How does a small helical protein hold on to a surface that is part aromatic and part polar? This site on flavodoxin, a flavin-binding electron carrier, sets tyrosine and tryptophan rings beside charged side chains and a loop of exposed backbone. Covering greasy surface is generally favorable, but every polar group stripped of water needs a new partner.

The target sequence is: MSDESTQTETENDSNNVADIKEISPPNTDNTNGKDEQPMSKTENILVAYFSHSGNTRVIANQIHESVGGDIFEIKTVDSYPNNYNAVVNLARQEQKNDYRPKLAAKVKNMDSYNVIFIGYPNWWGTMPMAVFTFLEEFDFSGKTIVPFCTHEGSALGQSVTDIKKLCPQSTILDGLAIRGSNVETAQDEVSEWLREIGITE

The starting binder, a miniprotein of 74 residues, is: MTLRELQFKRFDELMRMVERMKRVVERRGDSELVEEMAERFEAAFEKYEPVLTPERVMDVLGFFEQTVKLHEAQ

Predicted starting complex, target first:
Amino acid sequence: MSDESTQTETENDSNNVADIKEISPPNTDNTNGKDEQPMSKTENILVAYFSHSGNTRVIANQIHESVGGDIFEIKTVDSYPNNYNAVVNLARQEQKNDYRPKLAAKVKNMDSYNVIFIGYPNWWGTMPMAVFTFLEEFDFSGKTIVPFCTHEGSALGQSVTDIKKLCPQSTILDGLAIRGSNVETAQDEVSEWLREIGITE
Amino acid sequence: MTLRELQFKRFDELMRMVERMKRVVERRGDSELVEEMAERFEAAFEKYEPVLTPERVMDVLGFFEQTVKLHEAQ
């Protein structure tokens, strides 16, 4: 029994490829904020993330459970492969070519969000290029951006620097970095971070 | 110790190799030493790669490449 049974990559989330826009705008602002929302905790928050292995999705869900608002998975029209060599090489080539993968869906009503969590795995020292596409699709001027990443040892890498270049008129809060092997037990760390950066009580 | 724990320790060794290399580069240390450290990393990486996940590979190689770029800029 040498293996951790909870390798998140073995999670069967093949169903996640489904259409994400159902969690998009219509329902978040109007329903659930009655008791919490008028007190501004979840008002105007978007949790956007890209996940390939599932690790970042776990953290995004933990954040969303804590802060409310809307959640949105960044997906590309052409899915990244599961094969080891294929994904490593494709991610490398996209980065070298400064490529912008086309995204499968677009956030509706981005203007309604004031606080945007942006989540991603650390790939080749920064964000996957799909996240660059996402950040370029909208004007984030005046918005607060809250980075979070999953990683295997290099934490945020160059990613915050890249976000600052893409979003020069945004306020960028201190990011969270969680090792992929720890994501299933990260809730306390996520909650503490959210308090430290002033998003929750 | 389990096999998974041993494989993680091998990955962690790769990360520490790059961390040591980065410290030497940041101090503008001997260029020949840095190149020897890079060669040792590459040999260790080749040995351990079969048990790494894609995200571990992209993490440690991304870190290594940034360290090499820093060195080459000096």

Every structure and every verdict on binding here comes from computation, and none from experiment. Each mutant is made from, and ranked against, the best design so far, called the reference. All substitutions are in the binder.

What happens with M58Y, in the third helix? It is predicted to weaken binding severely. Met58 lies against the target's Val88, Trp123 and Trp124, and its backbone hydrogen-bonds to that of Trp124. The mutant cannot be placed reliably, perhaps because a rigid ring does not fit where a flexible chain does.

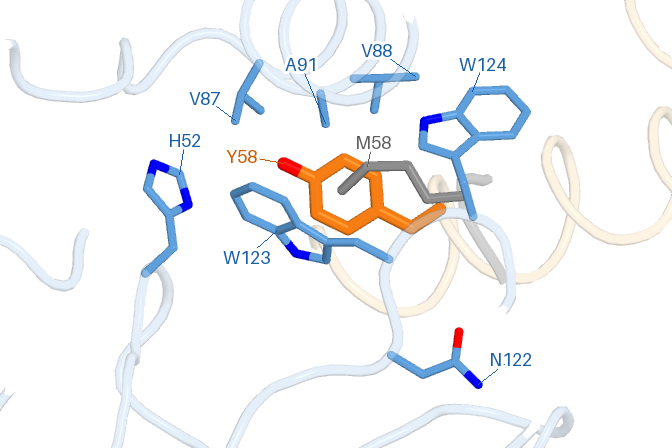
M58Y is shown near target Val88, Trp123 and Trp124, with the old side chain gray, the new one orange and target residues blue. Each close-up shows one of several predicted models, with close polar atoms joined by dashes; the discussion ignores those that don't recur across predictions.

What about E55Q, which turns an acid on the same helix into an amide? Predicted binding is reduced. Glu55 hydrogen-bonds to the target's Ser53 but sits near the like charge of its Glu152. Glutamine should remove that repulsion, yet the mutant has no dependable pose, so the cause stays open.

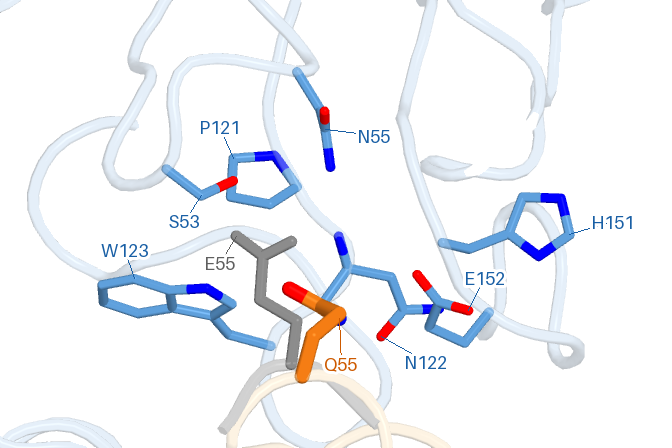
E55Q is shown with target Ser53, Trp123 and Glu152.

How does F8L in the first helix fare together with Q66Y in the third? Predicted affinity is higher, and both enter the reference. Neither residue at position 8 makes a steady contact at this stage, whereas Tyr66 reaches the target's Gln158, which Gln66 does not. The binder also shifts, so neither substitution can take sole credit.

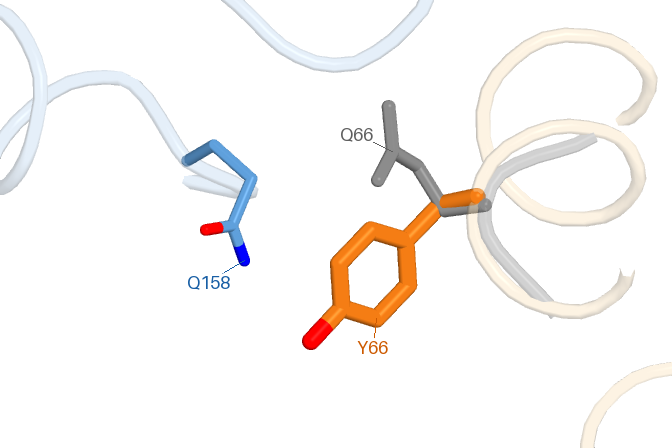
Q66Y is shown beside target Gln158.

What does D59L do in the third helix? It is expected to hurt badly. Asp59 hydrogen-bonds to the target backbone at Glu152, Gly153 and Ser154, and to the Ser154 side chain. Leucine still touches this loop but makes none of those bonds, probably leaving polar groups covered and unpaired. The binder's Met15 and Glu49 lose their contacts too.

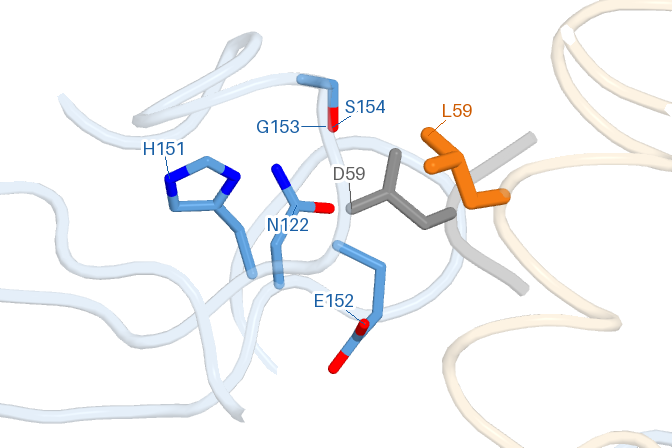
D59L is shown against target Glu152, Gly153 and Ser154.

What of R56T with Y66H, both in the third helix? The pair is predicted to be very damaging. In the reference, Arg56 forms a salt bridge with target Glu152, and Tyr66 rests on target Gln158. The mutant's placement is uncertain, and the blame cannot be divided.

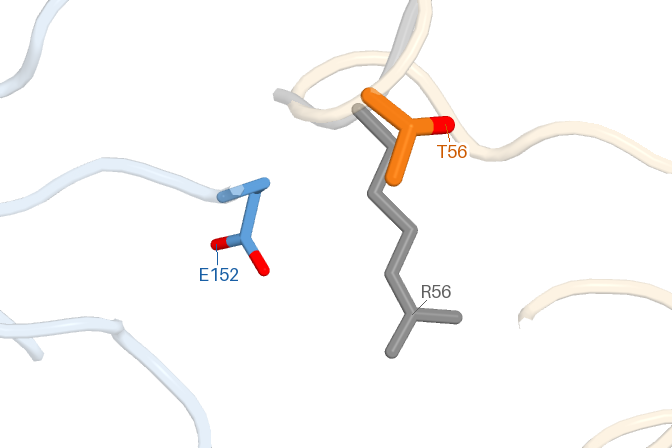
R56T is shown with target Glu152.

How is P54V received at the start of the third helix? Predicted affinity is much lower. Pro54 nestles against the target's Tyr84 and Val87, and with valine no trustworthy arrangement emerges. A branched side chain may be awkward in this spot.

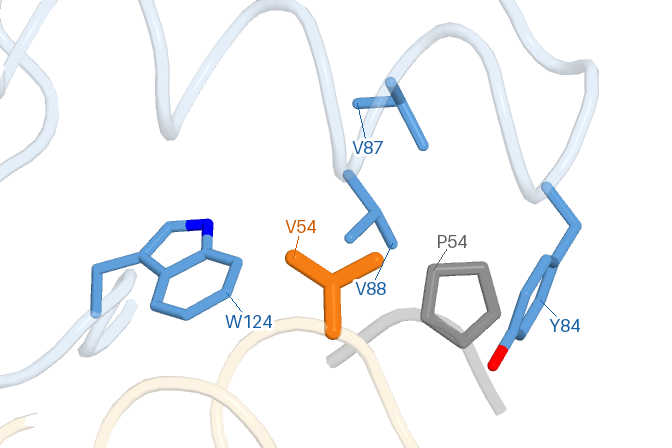
P54V, laid onto the reference pose, is shown with target Tyr84, Val87, Val88 and Trp124.

And an aromatic ring in that place, P54Y? This too is predicted to weaken binding greatly. Tyrosine might in principle stack on target Tyr84, but again the binder finds no clear seat. The two results suggest that room here is limited.

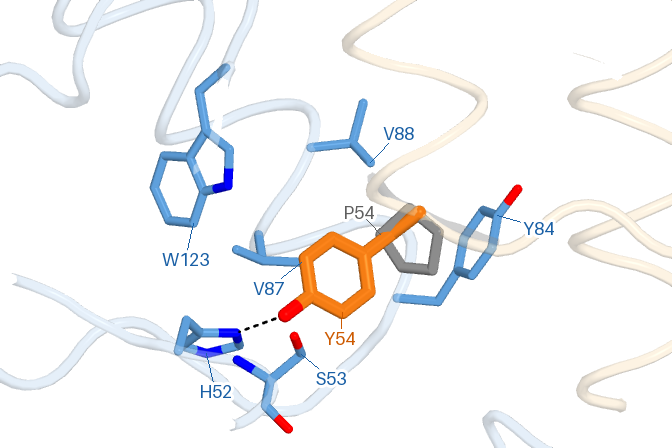
P54Y is shown among target Tyr84, Val87 and Trp123.

What follows from L52F, in the loop before the third helix? Predicted binding is sharply reduced. Leu52 only grazes target Tyr84, and phenylalanine makes no lasting contact. The binder moves, however, and its Phe11, Met15 and Glu49 lose their holds on target Glu152, Gly153 and Tyr84, respectively. The loop may therefore help to position the helices.

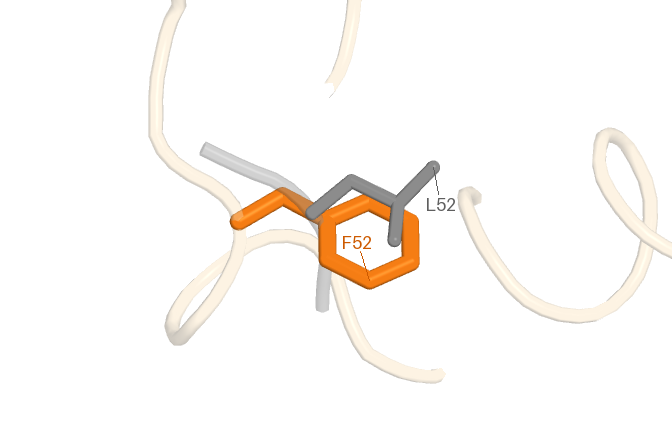
L52F is shown with no target residue near enough to draw.

What if E55R reverses a charge on the third helix? Predicted binding is essentially unchanged, and the reference keeps Glu55. Arginine trades the hydrogen bond to target Ser53 for packing against target Tyr84 and Glu152. In the shifted pose, binder Phe63 meets target Ser154, among other gains, while losses include the salt bridge from binder Arg56. These changes seem to cancel.

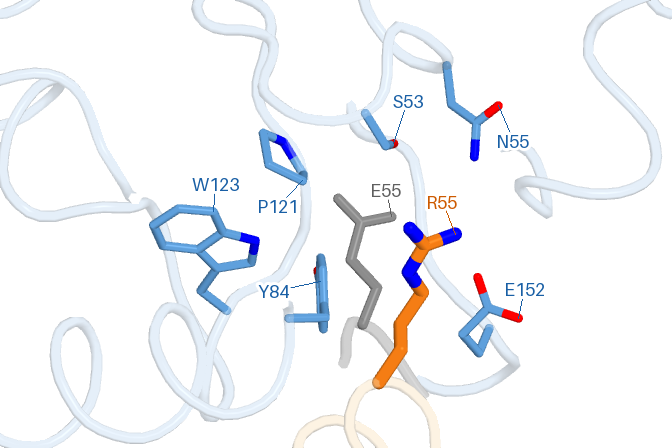
E55R is shown with target Ser53, Tyr84 and Glu152.

How does a small polar side chain serve in the third helix, with D59S? It is expected to hurt greatly. Of aspartate's hydrogen bonds, serine keeps only that to the target's Glu152 backbone. The pose shifts, and binder Met58 loses its backbone bond to target Trp124. Taken with leucine, this suggests that the loop needs the reach and charge of a carboxylate.

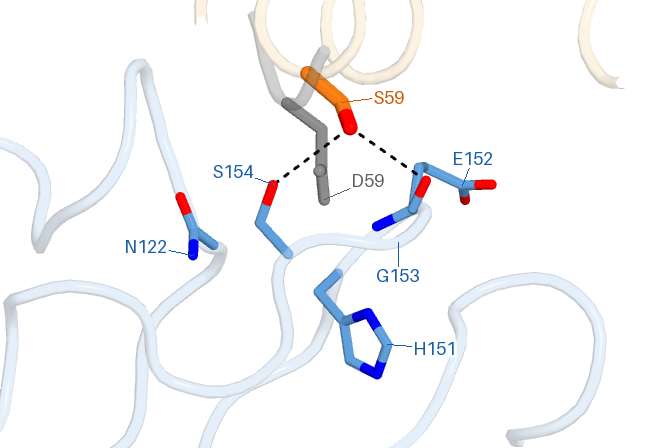
D59S is shown against target Glu152, Gly153 and Ser154.

What comes of L61M with G62P, midway along the third helix? Predicted affinity is far lower. Met61 touches target Trp124 as leucine does, and Pro62 presses on that same residue, which glycine only brushes, but binder Glu65 loses its packing there. Proline may distort the helix, although its effect is not isolated.

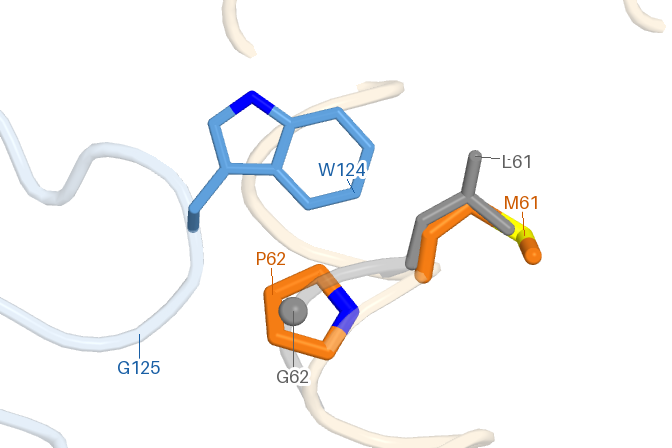
L61M and G62P are shown with target Trp124 and Gly125.

What does M15H bring to the first helix? It is predicted to strengthen binding greatly, and it joins the reference. Met15 simply leans on target Gly153. Histidine keeps that contact and adds hydrogen bonds to the backbone of Gly153 and Ser154 and to the Ser154 side chain. The gain plausibly comes from giving this polar loop a polar partner.

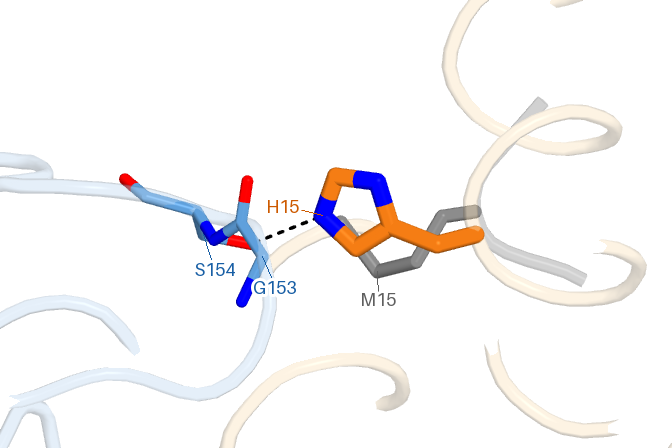
M15H is shown beside target Gly153 and Ser154.

What happens when R56G removes a side chain from the third helix? Predicted binding is improved, and glycine is carried forward. The salt bridge to target Glu152 disappears, leaving only a glancing touch, while binder Arg4 gains contact with target Ser181. Less bulk may let the binder settle differently, though the contacts do not fully explain the result.

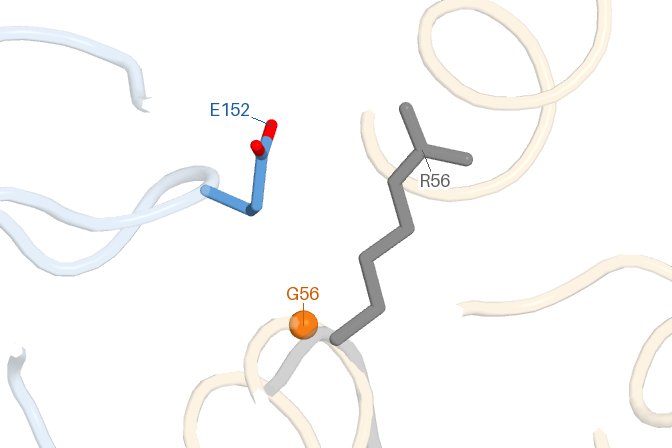
R56G is shown with target Glu152.

How do P54A and V57A fare together, early in the third helix? They are predicted to be advantageous, and both are kept. Each alanine still lies against target Tyr84, although position 54 gives up target Val87. Small side chains may suit the space around this ring, which agrees with the valine and tyrosine mutants at 54, but neither alanine is tested alone.

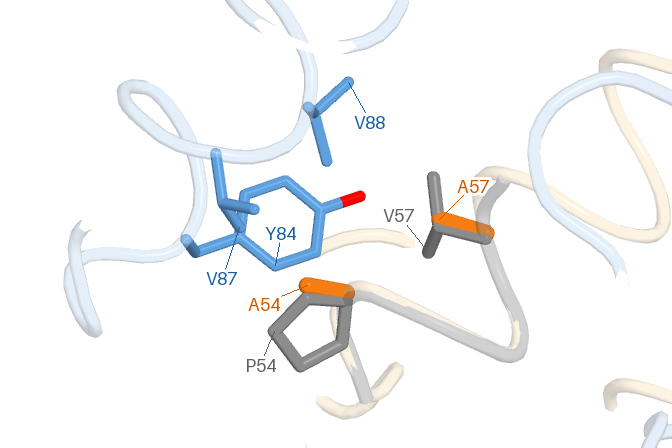
P54A and V57A are shown with target Tyr84, Val87 and Val88.

What about L8E in the first helix with E55M in the third? Predicted binding is greatly reduced. In the present reference, Leu8 rests on target Arg179 and Ser181, while Glu55 hydrogen-bonds to target Ser53 and Trp123. Neither replacement holds a steady contact, and the binder shifts. No salt bridge forms between the new acid and Arg179, and either substitution could be responsible for the decline.

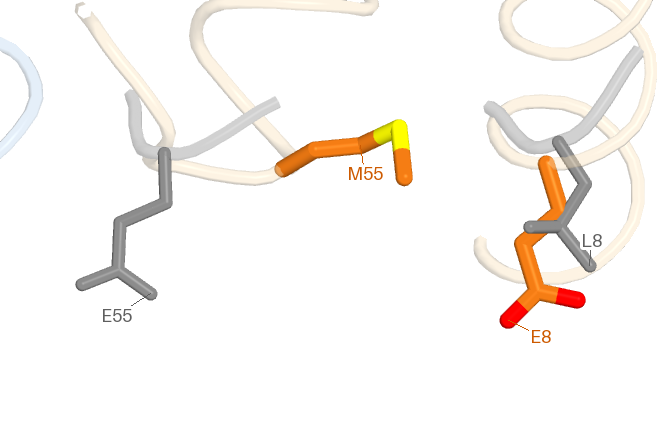
L8E and E55M are shown with the old binder laid onto the new pose and no target residue near enough to draw.

What results from D12H in the first helix with A57P in the third? The pair is predicted to be highly damaging. Asp12 forms a salt bridge with target Arg179, and Ala57 touches target Tyr84, whereas the mutant cannot be positioned with any certainty. The lost charge and a proline within a helix are both plausible causes.

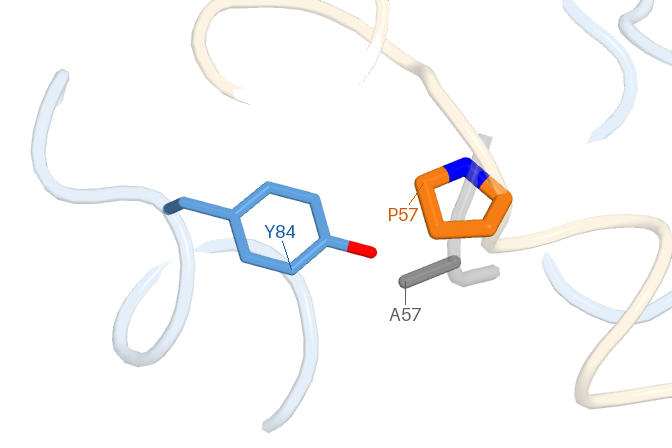
A57P is shown beside target Tyr84.

The best design of the series carries F8L, M15H, P54A, R56G, V57A and Q66Y. Its interface is modelled with confidence, and its predicted binding is far better than that of the start.

Its sequence is: MTLRELQLKRFDELHRMVERMKRVVERRGDSELVEEMAERFEAAFEKYEPVLTAEGAMDVLGFFEYTVKLHEAQ

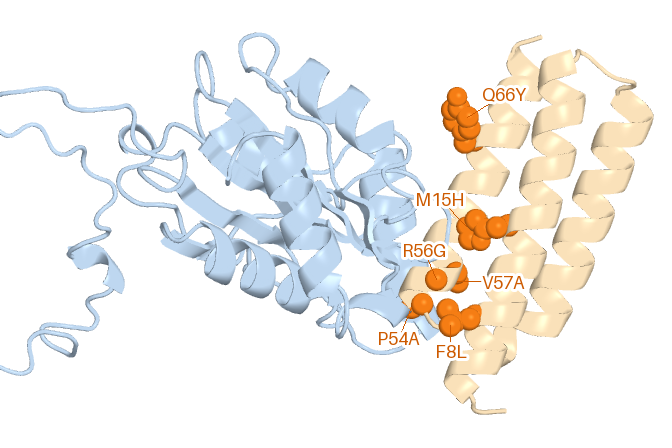
The whole complex is shown with the target pale blue, the binder pale orange and the side chains that differ from the start as orange spheres.

So what does this target want from a binder? At its loop from Glu152 to Ser154, the predictions favor hydrogen-bonding partners: aspartate at binder position 59 and histidine at 15, with Phe11 packed alongside. Around target Trp123 and Trp124, they favor a flexible methionine at 58, accompanied by Leu61. Against target Tyr84, they favor the pair of small alanines at 54 and 57, with Glu49 supplying a hydrogen bond. The preferred design also pairs binder Asp12 and Glu65 with target Arg179 and Arg92, and sets binder Arg4 and Leu8 against target Ser181. Glycine outranks arginine at 56, and glutamate serves at 55, where arginine is tolerated but glutamine ranks lower.

The predictions argue against replacing Asp59 with leucine or serine, against aromatic rings at 52, 54 or 58, and against valine at 54. Less certainly, since each comes with another substitution, they also disfavor prolines at 57 and 62 within the third helix.